# Designing a nanobody against a Lacihabitans DUF4286 protein

The starting design is a nanobody set against a mostly helical patch of a DUF4286 family protein from Lacihabitans. All structures and binding effects here are computed, not measured.

Target, possibly a single domain: MLLENITFSVSKSNSAAFEAWIKGEIEDIRIWVEDIHSYKLLTEIDPESSNYSIQFTFSTKEQFDVFKQLHFDVLLSKAQNKFLGEILHFNTLLQKF

Starting nanobody: QVQLQESGGGLVQAGDSLRLSCAASGRNLSLDIMGWFRQAPGKEREFVAASQRNEYYADSVKGRFTISRNNAKNTVYLQMNSLKPEDTAVYYCVAVTPGRRNGLGRGGMIIYWGQGTQVTVSS

Computed backbone of the complex, before any changes:
Amino acid sequence: MLLENITFSVSKSNSAAFEAWIKGEIEDIRIWVEDIHSYKLLTEIDPESSNYSIQFTFSTKEQFDVFKQLHFDVLLSKAQNKFLGEILHFNTLLQKF
Amino acid sequence: QVQLQESGGGLVQAGDSLRLSCAASGRNLSLDIMGWFRQAPGKEREFVAASQRNEYYADSVKGRFTISRNNAKNTVYLQMNSLKPEDTAVYYCVAVTPGRRNGLGRGGMIIYWGQGTQVTVSS
Repeated sequence: MLLENITFSVSKSNSAAFEAWIKGEIEDIRIWVEDIHSYKLLTEIDPESSNYSIQFTFSTKEQFDVFKQLHFDVLLSKAQNKFLGEILHFNTLLQKF
Repeated sequence: QVQLQESGGGLVQAGDSLRLSCAASGRNLSLDIMGWFRQAPGKEREFVAASQRNEYYADSVKGRFTISRNNAKNTVYLQMNSLKPEDTAVYYCVAVTPGRRNGLGRGGMIIYWGQGTQVTVSS
């Protein structure tokens, strides 16, 4: 079981727009992954930003590699375009032990 | 059993065009993602293009390559224009289908690869 975690950081003024947008993107992606979970971070990292964890799970490395090329890079590009570069992200690929 | 068969590869000169085809058998792929990856010698397989609701392209081919599909023929095409030597690779058709488990619609994907077709672009 593999998990790709994306942490998005957006300005607080963009929080509502991001939440609405990401919910729509998740629904388009849901059938291609084992599972998706989305969370808003309650731990405040920066007082001027809101942070979100979007987690995608995969059974195999091959599934992750294909997903990255077909959906993930596209998702990140859409985020940059929609929020005019006012969004940051950090990705972490995890293996369940 | 799903099978993907590529055709249309060959040897061409820089600036030429080629059209690759990928015929699918074994299931109706109208709702699947169909696409193309390529692998040059000594390199990892890389994304080229995909067709789902929209068309998506790698930056290196955008504006030169066009993906299209004919759902009635269960076939996806890659029109490659203005070919460059760096486009030389084995081109693989891919189909990506939602997974199933014991009749339940559990998530995940099933990935089908073609055998590959060689494209060689000489300068």

Numbering is sequential along each chain, without an antibody scheme. The nanobody's binding loops, CDR1 to CDR3, and its framework meet the target around Trp32, Val66 and Leu70. Each candidate modifies the working design, the best so far.

## Alanine in place of Tyr57, isoleucine in place of Val96, glutamine in place of Thr97

How do these CDR2 and CDR3 substitutions fare?

Prediction: They boost binding greatly and are carried forward. Ile96 keeps valine's contact with target Val66 but loses Trp32, while Ala57 and Gln97 only graze the target. Framework Phe37 gains target Glu62, Asp65 and Val66, suggesting a better seating despite losses elsewhere, including binder Arg53's salt bridge. No substitution can be credited alone.

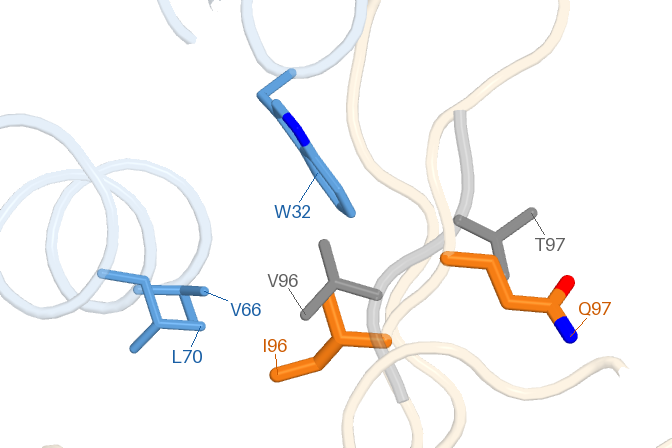
Isoleucine in place of Val96 and glutamine in place of Thr97 near target Trp32, Val66 and Leu70, with old side chains gray, new ones orange and the target blue. Dashes in these pictures mark polar contacts in a single prediction; some don't hold up in repeat predictions, and the text doesn't count them.

## Aspartate in place of Ile33, methionine in place of Arg101, phenylalanine in place of Gly108

What follows from changing CDR1 and CDR3 together?

Prediction: Binding diminishes sharply. Binder Ile33 lay against target Trp32 and Leu70; aspartate gives up Leu70 and hydrogen-bonds to His71, plausibly a poor trade on a greasy surface. Phe108 loses the backbone bond to target Val33, Met101 brushes Glu34, and binder Phe37 loses its recent gains.

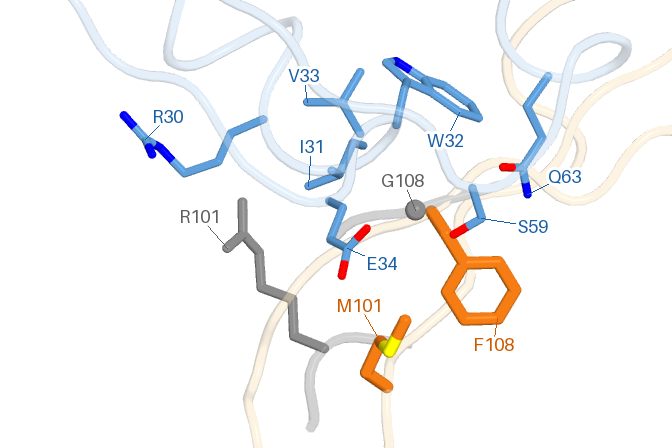
Phenylalanine in place of Gly108 and methionine in place of Arg101, with target Arg30 through Glu34.

## Lysine in place of Tyr56, glycine in place of Pro98, asparagine in place of Arg106

What does this combination do?

Prediction: It diminishes binding. Tyr56 in CDR2 covered target Gln69 and Leu70, and Pro98 in CDR3 covered Ile31 and Trp32. Their replacements make only glancing contacts, and Asn106 makes no steady one. Losing both rings probably costs hydrophobic packing.

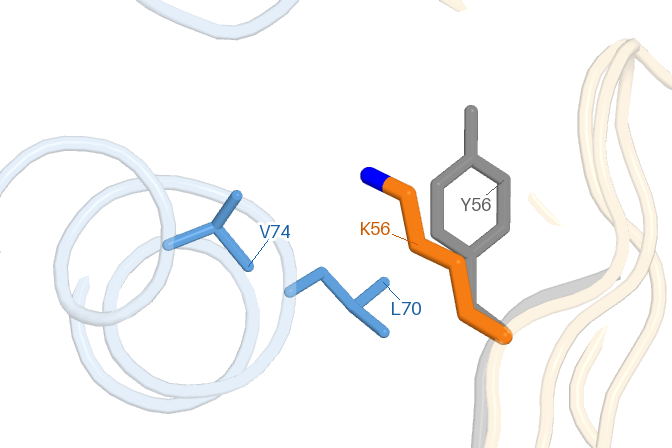
Lysine in place of Tyr56 near target Leu70 and Val74, with the old binder overlaid on the new pose.

## Glutamate in place of Gln52

Does a negative charge here in CDR2 matter?

Prediction: Binding is essentially unchanged, so the working design stays. Gln52 had no steady partner and glutamate merely skims target Leu70, suggesting a peripheral position.

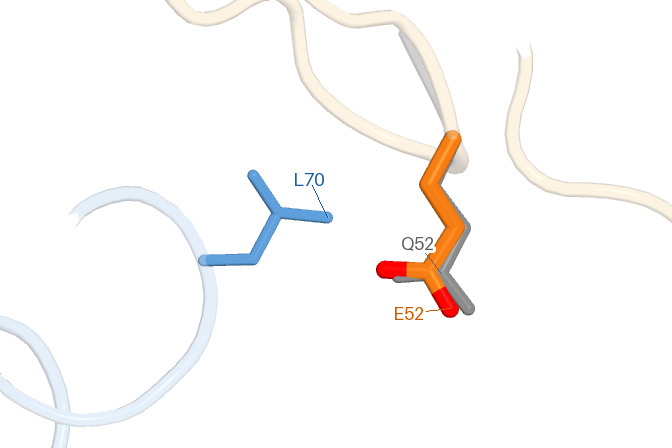
Glutamate in place of Gln52 beside target Leu70.

## Methionine in place of Ala50, aspartate in place of Gly99, histidine in place of Arg106

How does this candidate compare?

Prediction: These substitutions diminish binding. Met50 in CDR2 meets target Leu70 as alanine did. In CDR3, Asp99 loses a faint contact with target Ile31, and His106 grazes Glu34 but no longer Asp35. Binder Phe37 leaves target Glu62 and Asp65, hinting at a less favorable seating.

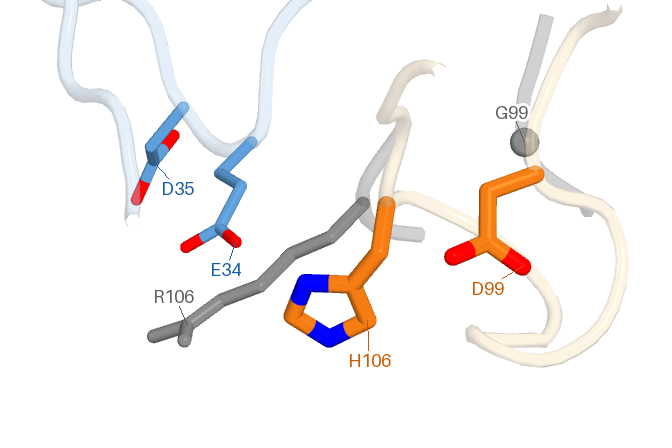
Histidine in place of Arg106 and aspartate in place of Gly99, with target Glu34 and Asp35.

## Isoleucine in place of Pro98

What happens when one hydrophobic residue replaces another in CDR3?

Prediction: Binding diminishes. Isoleucine still meets target Ile31 and Trp32, but binder Phe37 trades Glu62, Asp65 and Val66 for Gln69. Proline may hold the loop in a useful shape, which would also fit the glycine candidate.

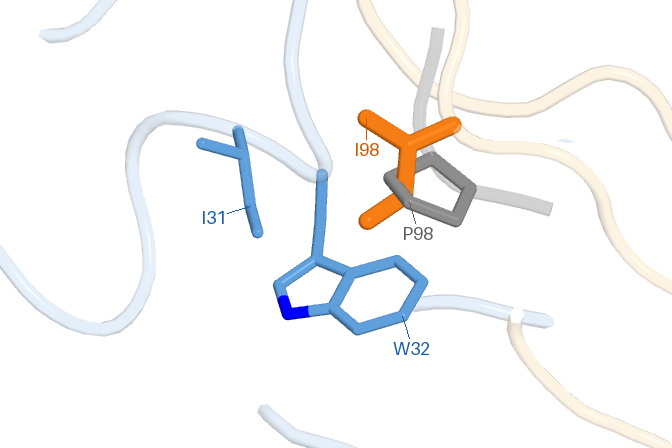
Isoleucine in place of Pro98 beside target Ile31 and Trp32.

## Leucine in place of Gly108

What does a side chain here in CDR3 do?

Prediction: Binding stays about level, and glycine is retained. Leucine keeps the backbone hydrogen bond to target Ile31 and loses the one to Val33. That loss alone therefore seems insufficient to explain the phenylalanine candidate.

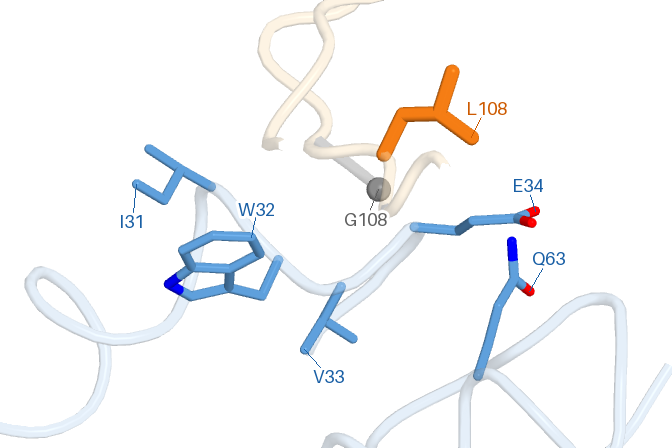
Leucine in place of Gly108, with target Ile31 through Glu34 and Gln63.

## Isoleucine in place of Leu31

Does moving a side-chain branch in CDR1 matter?

Prediction: It boosts binding and joins the working design. Neither residue steadily touches the target, but neighboring binder Asp32 now rests against target Trp32, while framework Arg45 loses its bond to Lys61. The benefit is probably indirect, through loop shape.

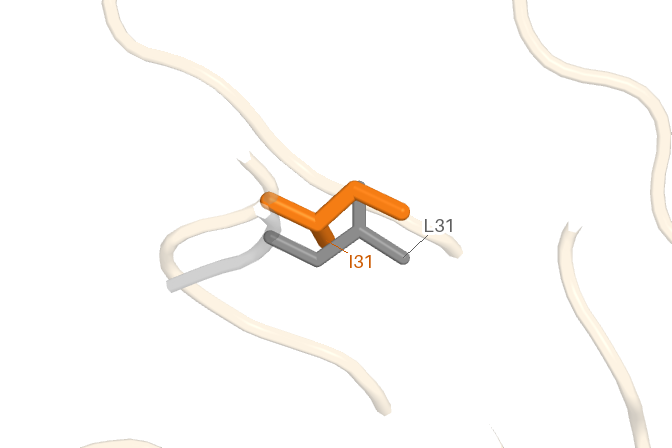
Isoleucine in place of binder Leu31, with no target residue close enough to draw.

## Methionine in place of Ile33, valine in place of Tyr56, glutamine in place of Gly108

What comes of a substitution in each loop?

Prediction: Binding falls steeply. Met33 keeps target Trp32 and Leu70 and adds His71, Val56 keeps Gln69 and Leu70, and Gln108 loses the Val33 bond. Framework Phe47 leaves target Leu70. The fit there may be looser, but these contacts do not explain so large a drop.

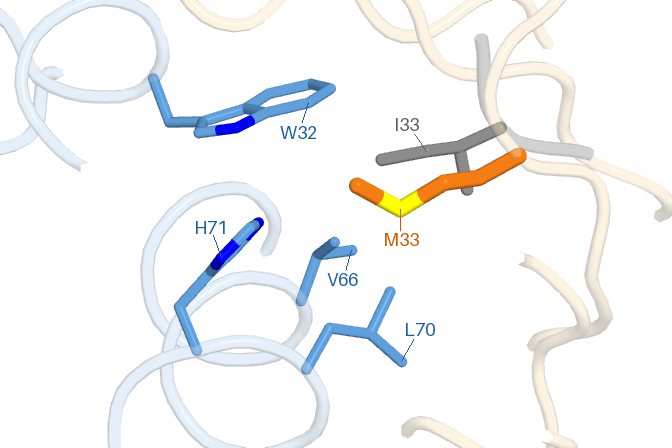
Methionine in place of Ile33 among target Trp32, Val66, Leu70 and His71.

## Lysine in place of Tyr56, histidine in place of Arg101, leucine in place of Arg106

How does this set affect binding?

Prediction: It diminishes binding greatly. Lys56 abandons target Gln69 and Leu70. Arg106 in the working design now forms a salt bridge with target Glu34, which leucine cannot. Position 101 has no steady partner either way, so lost packing and charge pairing are the likelier causes.

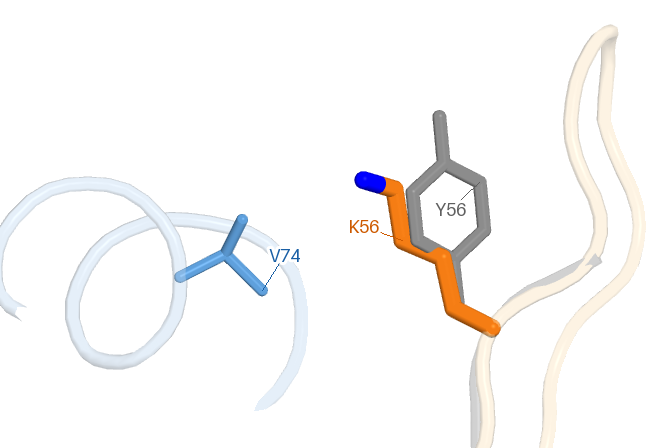
Lysine in place of Tyr56 near target Val74, with the old binder overlaid on the new pose.

## Lysine in place of Gly107

What does another positive charge in CDR3 bring?

Prediction: Binding barely moves, and the substitution is dropped. Glycine only skimmed the target; lysine lies along Glu34 and forms a salt bridge with Asp35, and nearby backbone bonds appear. The cost of stripping water from the charges may cancel the gain.

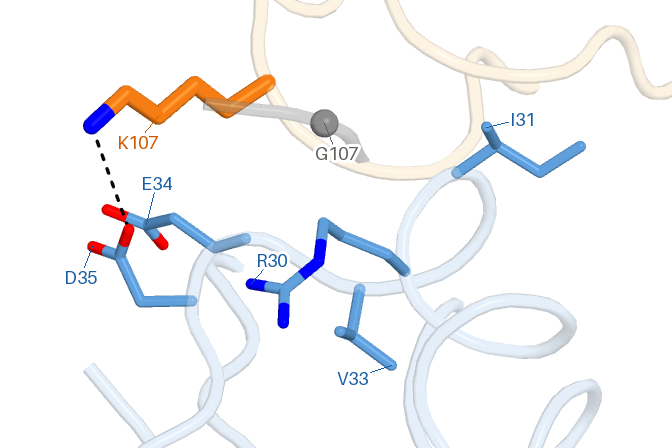
Lysine in place of Gly107, with target Arg30, Ile31 and Val33 through Asp35.

## Glutamine in place of Tyr56, lysine in place of Arg106, arginine in place of Gly108

How do these polar substitutions perform?

Prediction: Together they diminish binding markedly. Lys106 shifts its salt bridge from target Glu34 to Asp35, and Arg108 pairs with Glu34 but loses glycine's backbone bonds. Gln56 keeps target Leu70 but loses Gln69. The new charge pairs apparently cannot offset these losses.

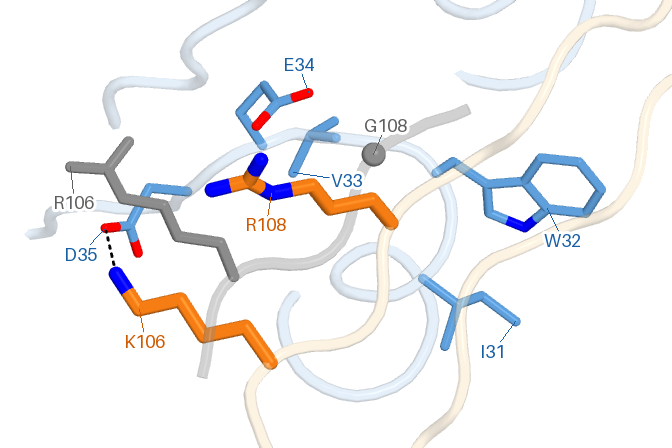
Arginine in place of Gly108 and lysine in place of Arg106, with target Ile31 through Asp35.

## Leucine in place of Ala58, tyrosine in place of Gln97, isoleucine in place of Arg101

What does greater hydrophobicity do here?

Prediction: Binding diminishes. Like their predecessors, Leu58 and Tyr97 only brush target Gln69 and Trp32 respectively, and Ile101 has no steady partner. Binder Tyr56 loses target Gln69, which may contribute.

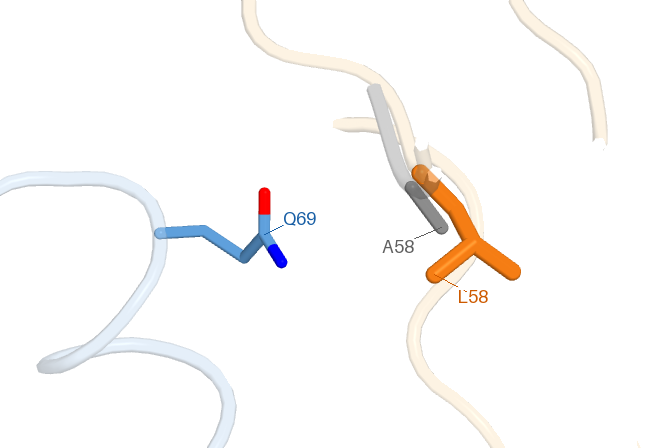
Leucine in place of Ala58 near target Gln69.

## Glycine in place of Met109

What follows from removing this CDR3 side chain?

Prediction: The loss of binding is large, and no reliable pose emerges. Methionine nestled among target Trp32, Gln63, Val66 and Phe67, with a backbone hydrogen bond to Gln63. Glycine presumably leaves this largely hydrophobic pocket empty, marking Met109 as an anchor.

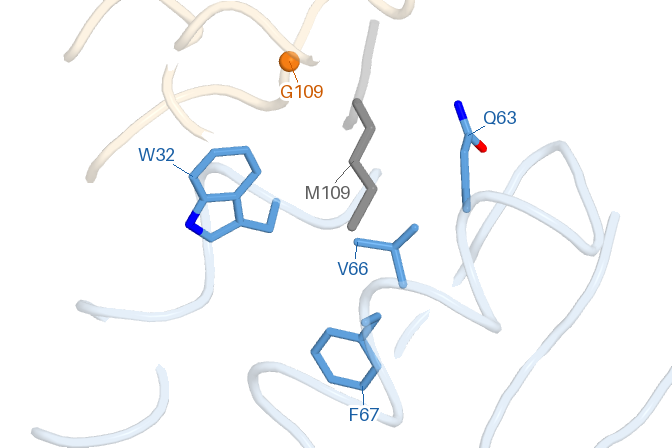
Glycine in place of Met109, overlaid on the earlier pose, with target Trp32, Gln63, Val66 and Phe67.

## Isoleucine in place of Gln97, leucine in place of Asn102, tryptophan in place of Gly107

How do these hydrophobic CDR3 substitutions fare?

Prediction: They boost binding and are carried forward. Trp107 spreads over target Arg30, Ile31 and Glu34, which glycine only skimmed. Ile97 still just grazes Trp32, and Leu102 has no steady partner. The broad ring may bury surface that lysine could not, though its contribution is not isolated.

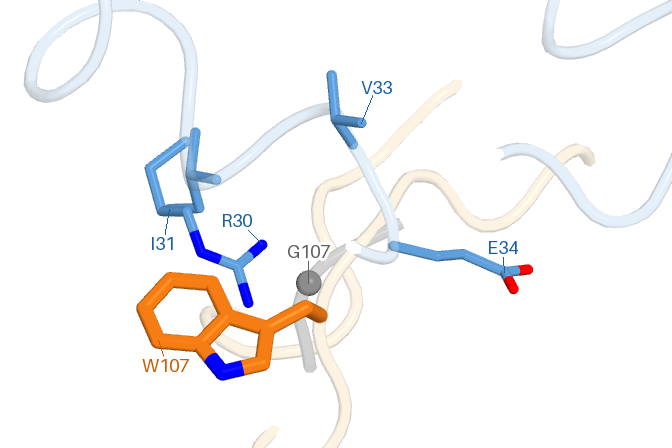
Tryptophan in place of Gly107, with target Arg30, Ile31, Val33 and Glu34.

## Isoleucine in place of Asp32, phenylalanine in place of Arg101, valine in place of Ile111

What is the effect of this trio?

Prediction: Binding diminishes severely, and the pose is uncertain. Binder Asp32 rested on target Trp32, Arg101 brushed Ile31, and Ile111 met Glu62 and Gln63. Without dependable new contacts, the cause remains unresolved.

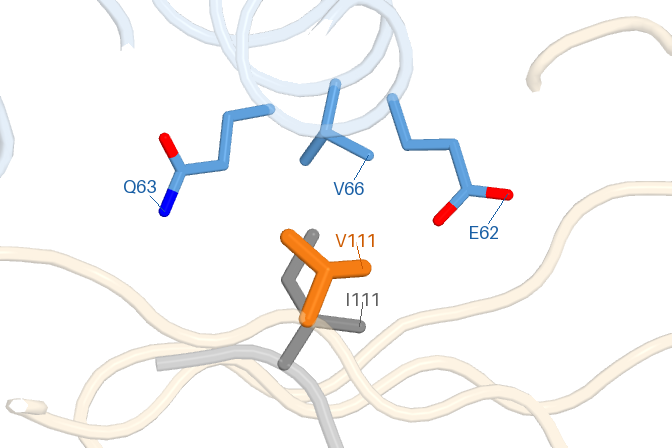
Valine in place of Ile111, with target Glu62, Gln63 and Val66.

## Leucine in place of Ala57, valine in place of Trp107, proline in place of Gly108

How does the nanobody respond?

Prediction: Binding drops heavily, with no trustworthy pose. Ala57 only grazed target Gln69. Valine lacks tryptophan's breadth, and proline lacks a backbone NH, so it may disrupt glycine's bonding to target Ile31 and Val33. Either could contribute.

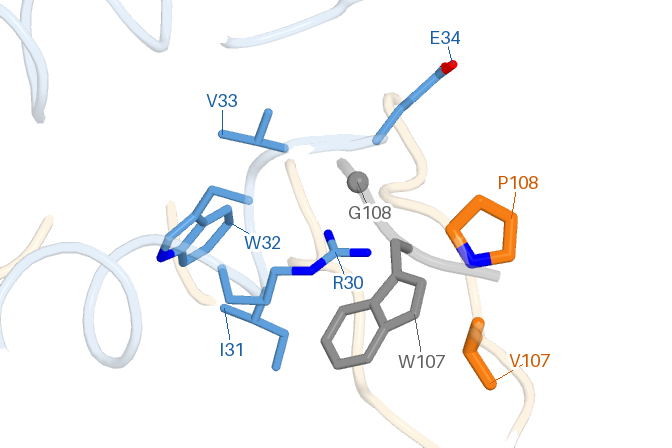
Valine in place of Trp107 and proline in place of Gly108, overlaid on the earlier pose, with target Arg30 through Glu34.

## Serine in place of Tyr56

What happens with a hydroxyl but no ring?

Prediction: This single substitution diminishes binding greatly. Serine loses target Gln69 and Leu70, and binder Ala50 also leaves Leu70. The ring seems to secure this side of the interface, consistent with every other candidate that replaces it.

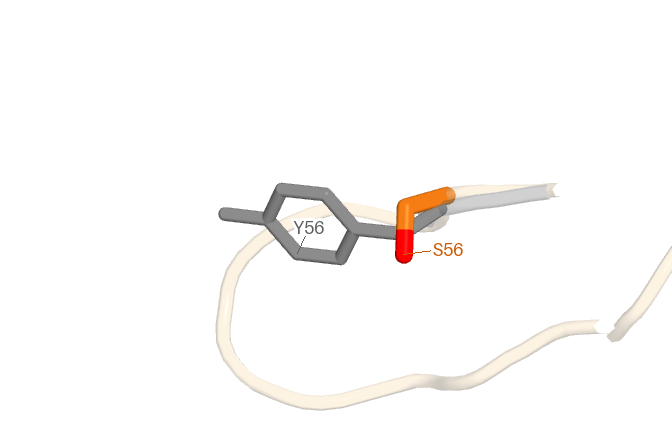
Serine in place of Tyr56, with the old binder overlaid on the new pose and no target residue close enough to draw.

## The final design and what the target wants

The best design carries Ile31, Ala57, Ile96, Ile97, Leu102 and Trp107. It is predicted to bind far better than the start, with a confidently modelled interface.

Final nanobody: QVQLQESGGGLVQAGDSLRLSCAASGRNLSIDIMGWFRQAPGKEREFVAASQRNEYAADSVKGRFTISRNNAKNTVYLQMNSLKPEDTAVYYCVAIIPGRRLGLGRWGMIIYWGQGTQVTVSS

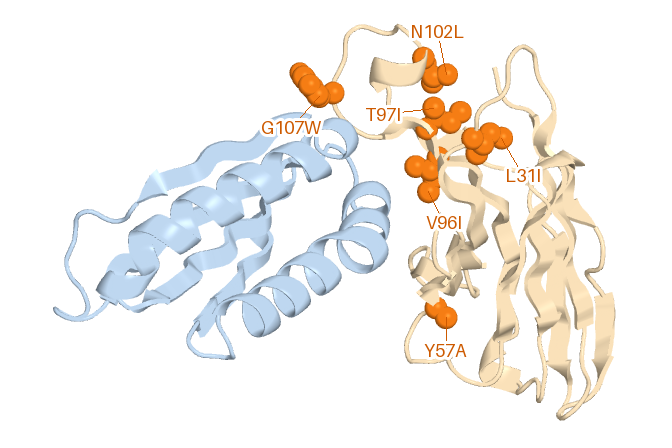
The final complex, with the target pale blue, the binder pale orange and side chains differing from the start as orange spheres.

The predictions favor hydrophobic coverage of the target's helices. The clearest preferences are binder Met109 among target Trp32, Val66 and Phe67, the Tyr56 ring over Gln69 and Leu70, and rigid Pro98 against Ile31 and Trp32. Isoleucine at binder position 31 appears to help indirectly.

With less direct evidence, they favor binder Ile33 across target Trp32 and Leu70, Phe37 and Ile96 against Val66, and a broad aromatic at 107. Binder position 108 should keep a backbone able to hydrogen-bond to target Ile31, as glycine and leucine do.

The models argue against stripping the side chain at 109, putting small or polar residues at 56, or replacing Pro98. Extra salt bridges to target Glu34 or Asp35 bring no predicted gain in these candidates.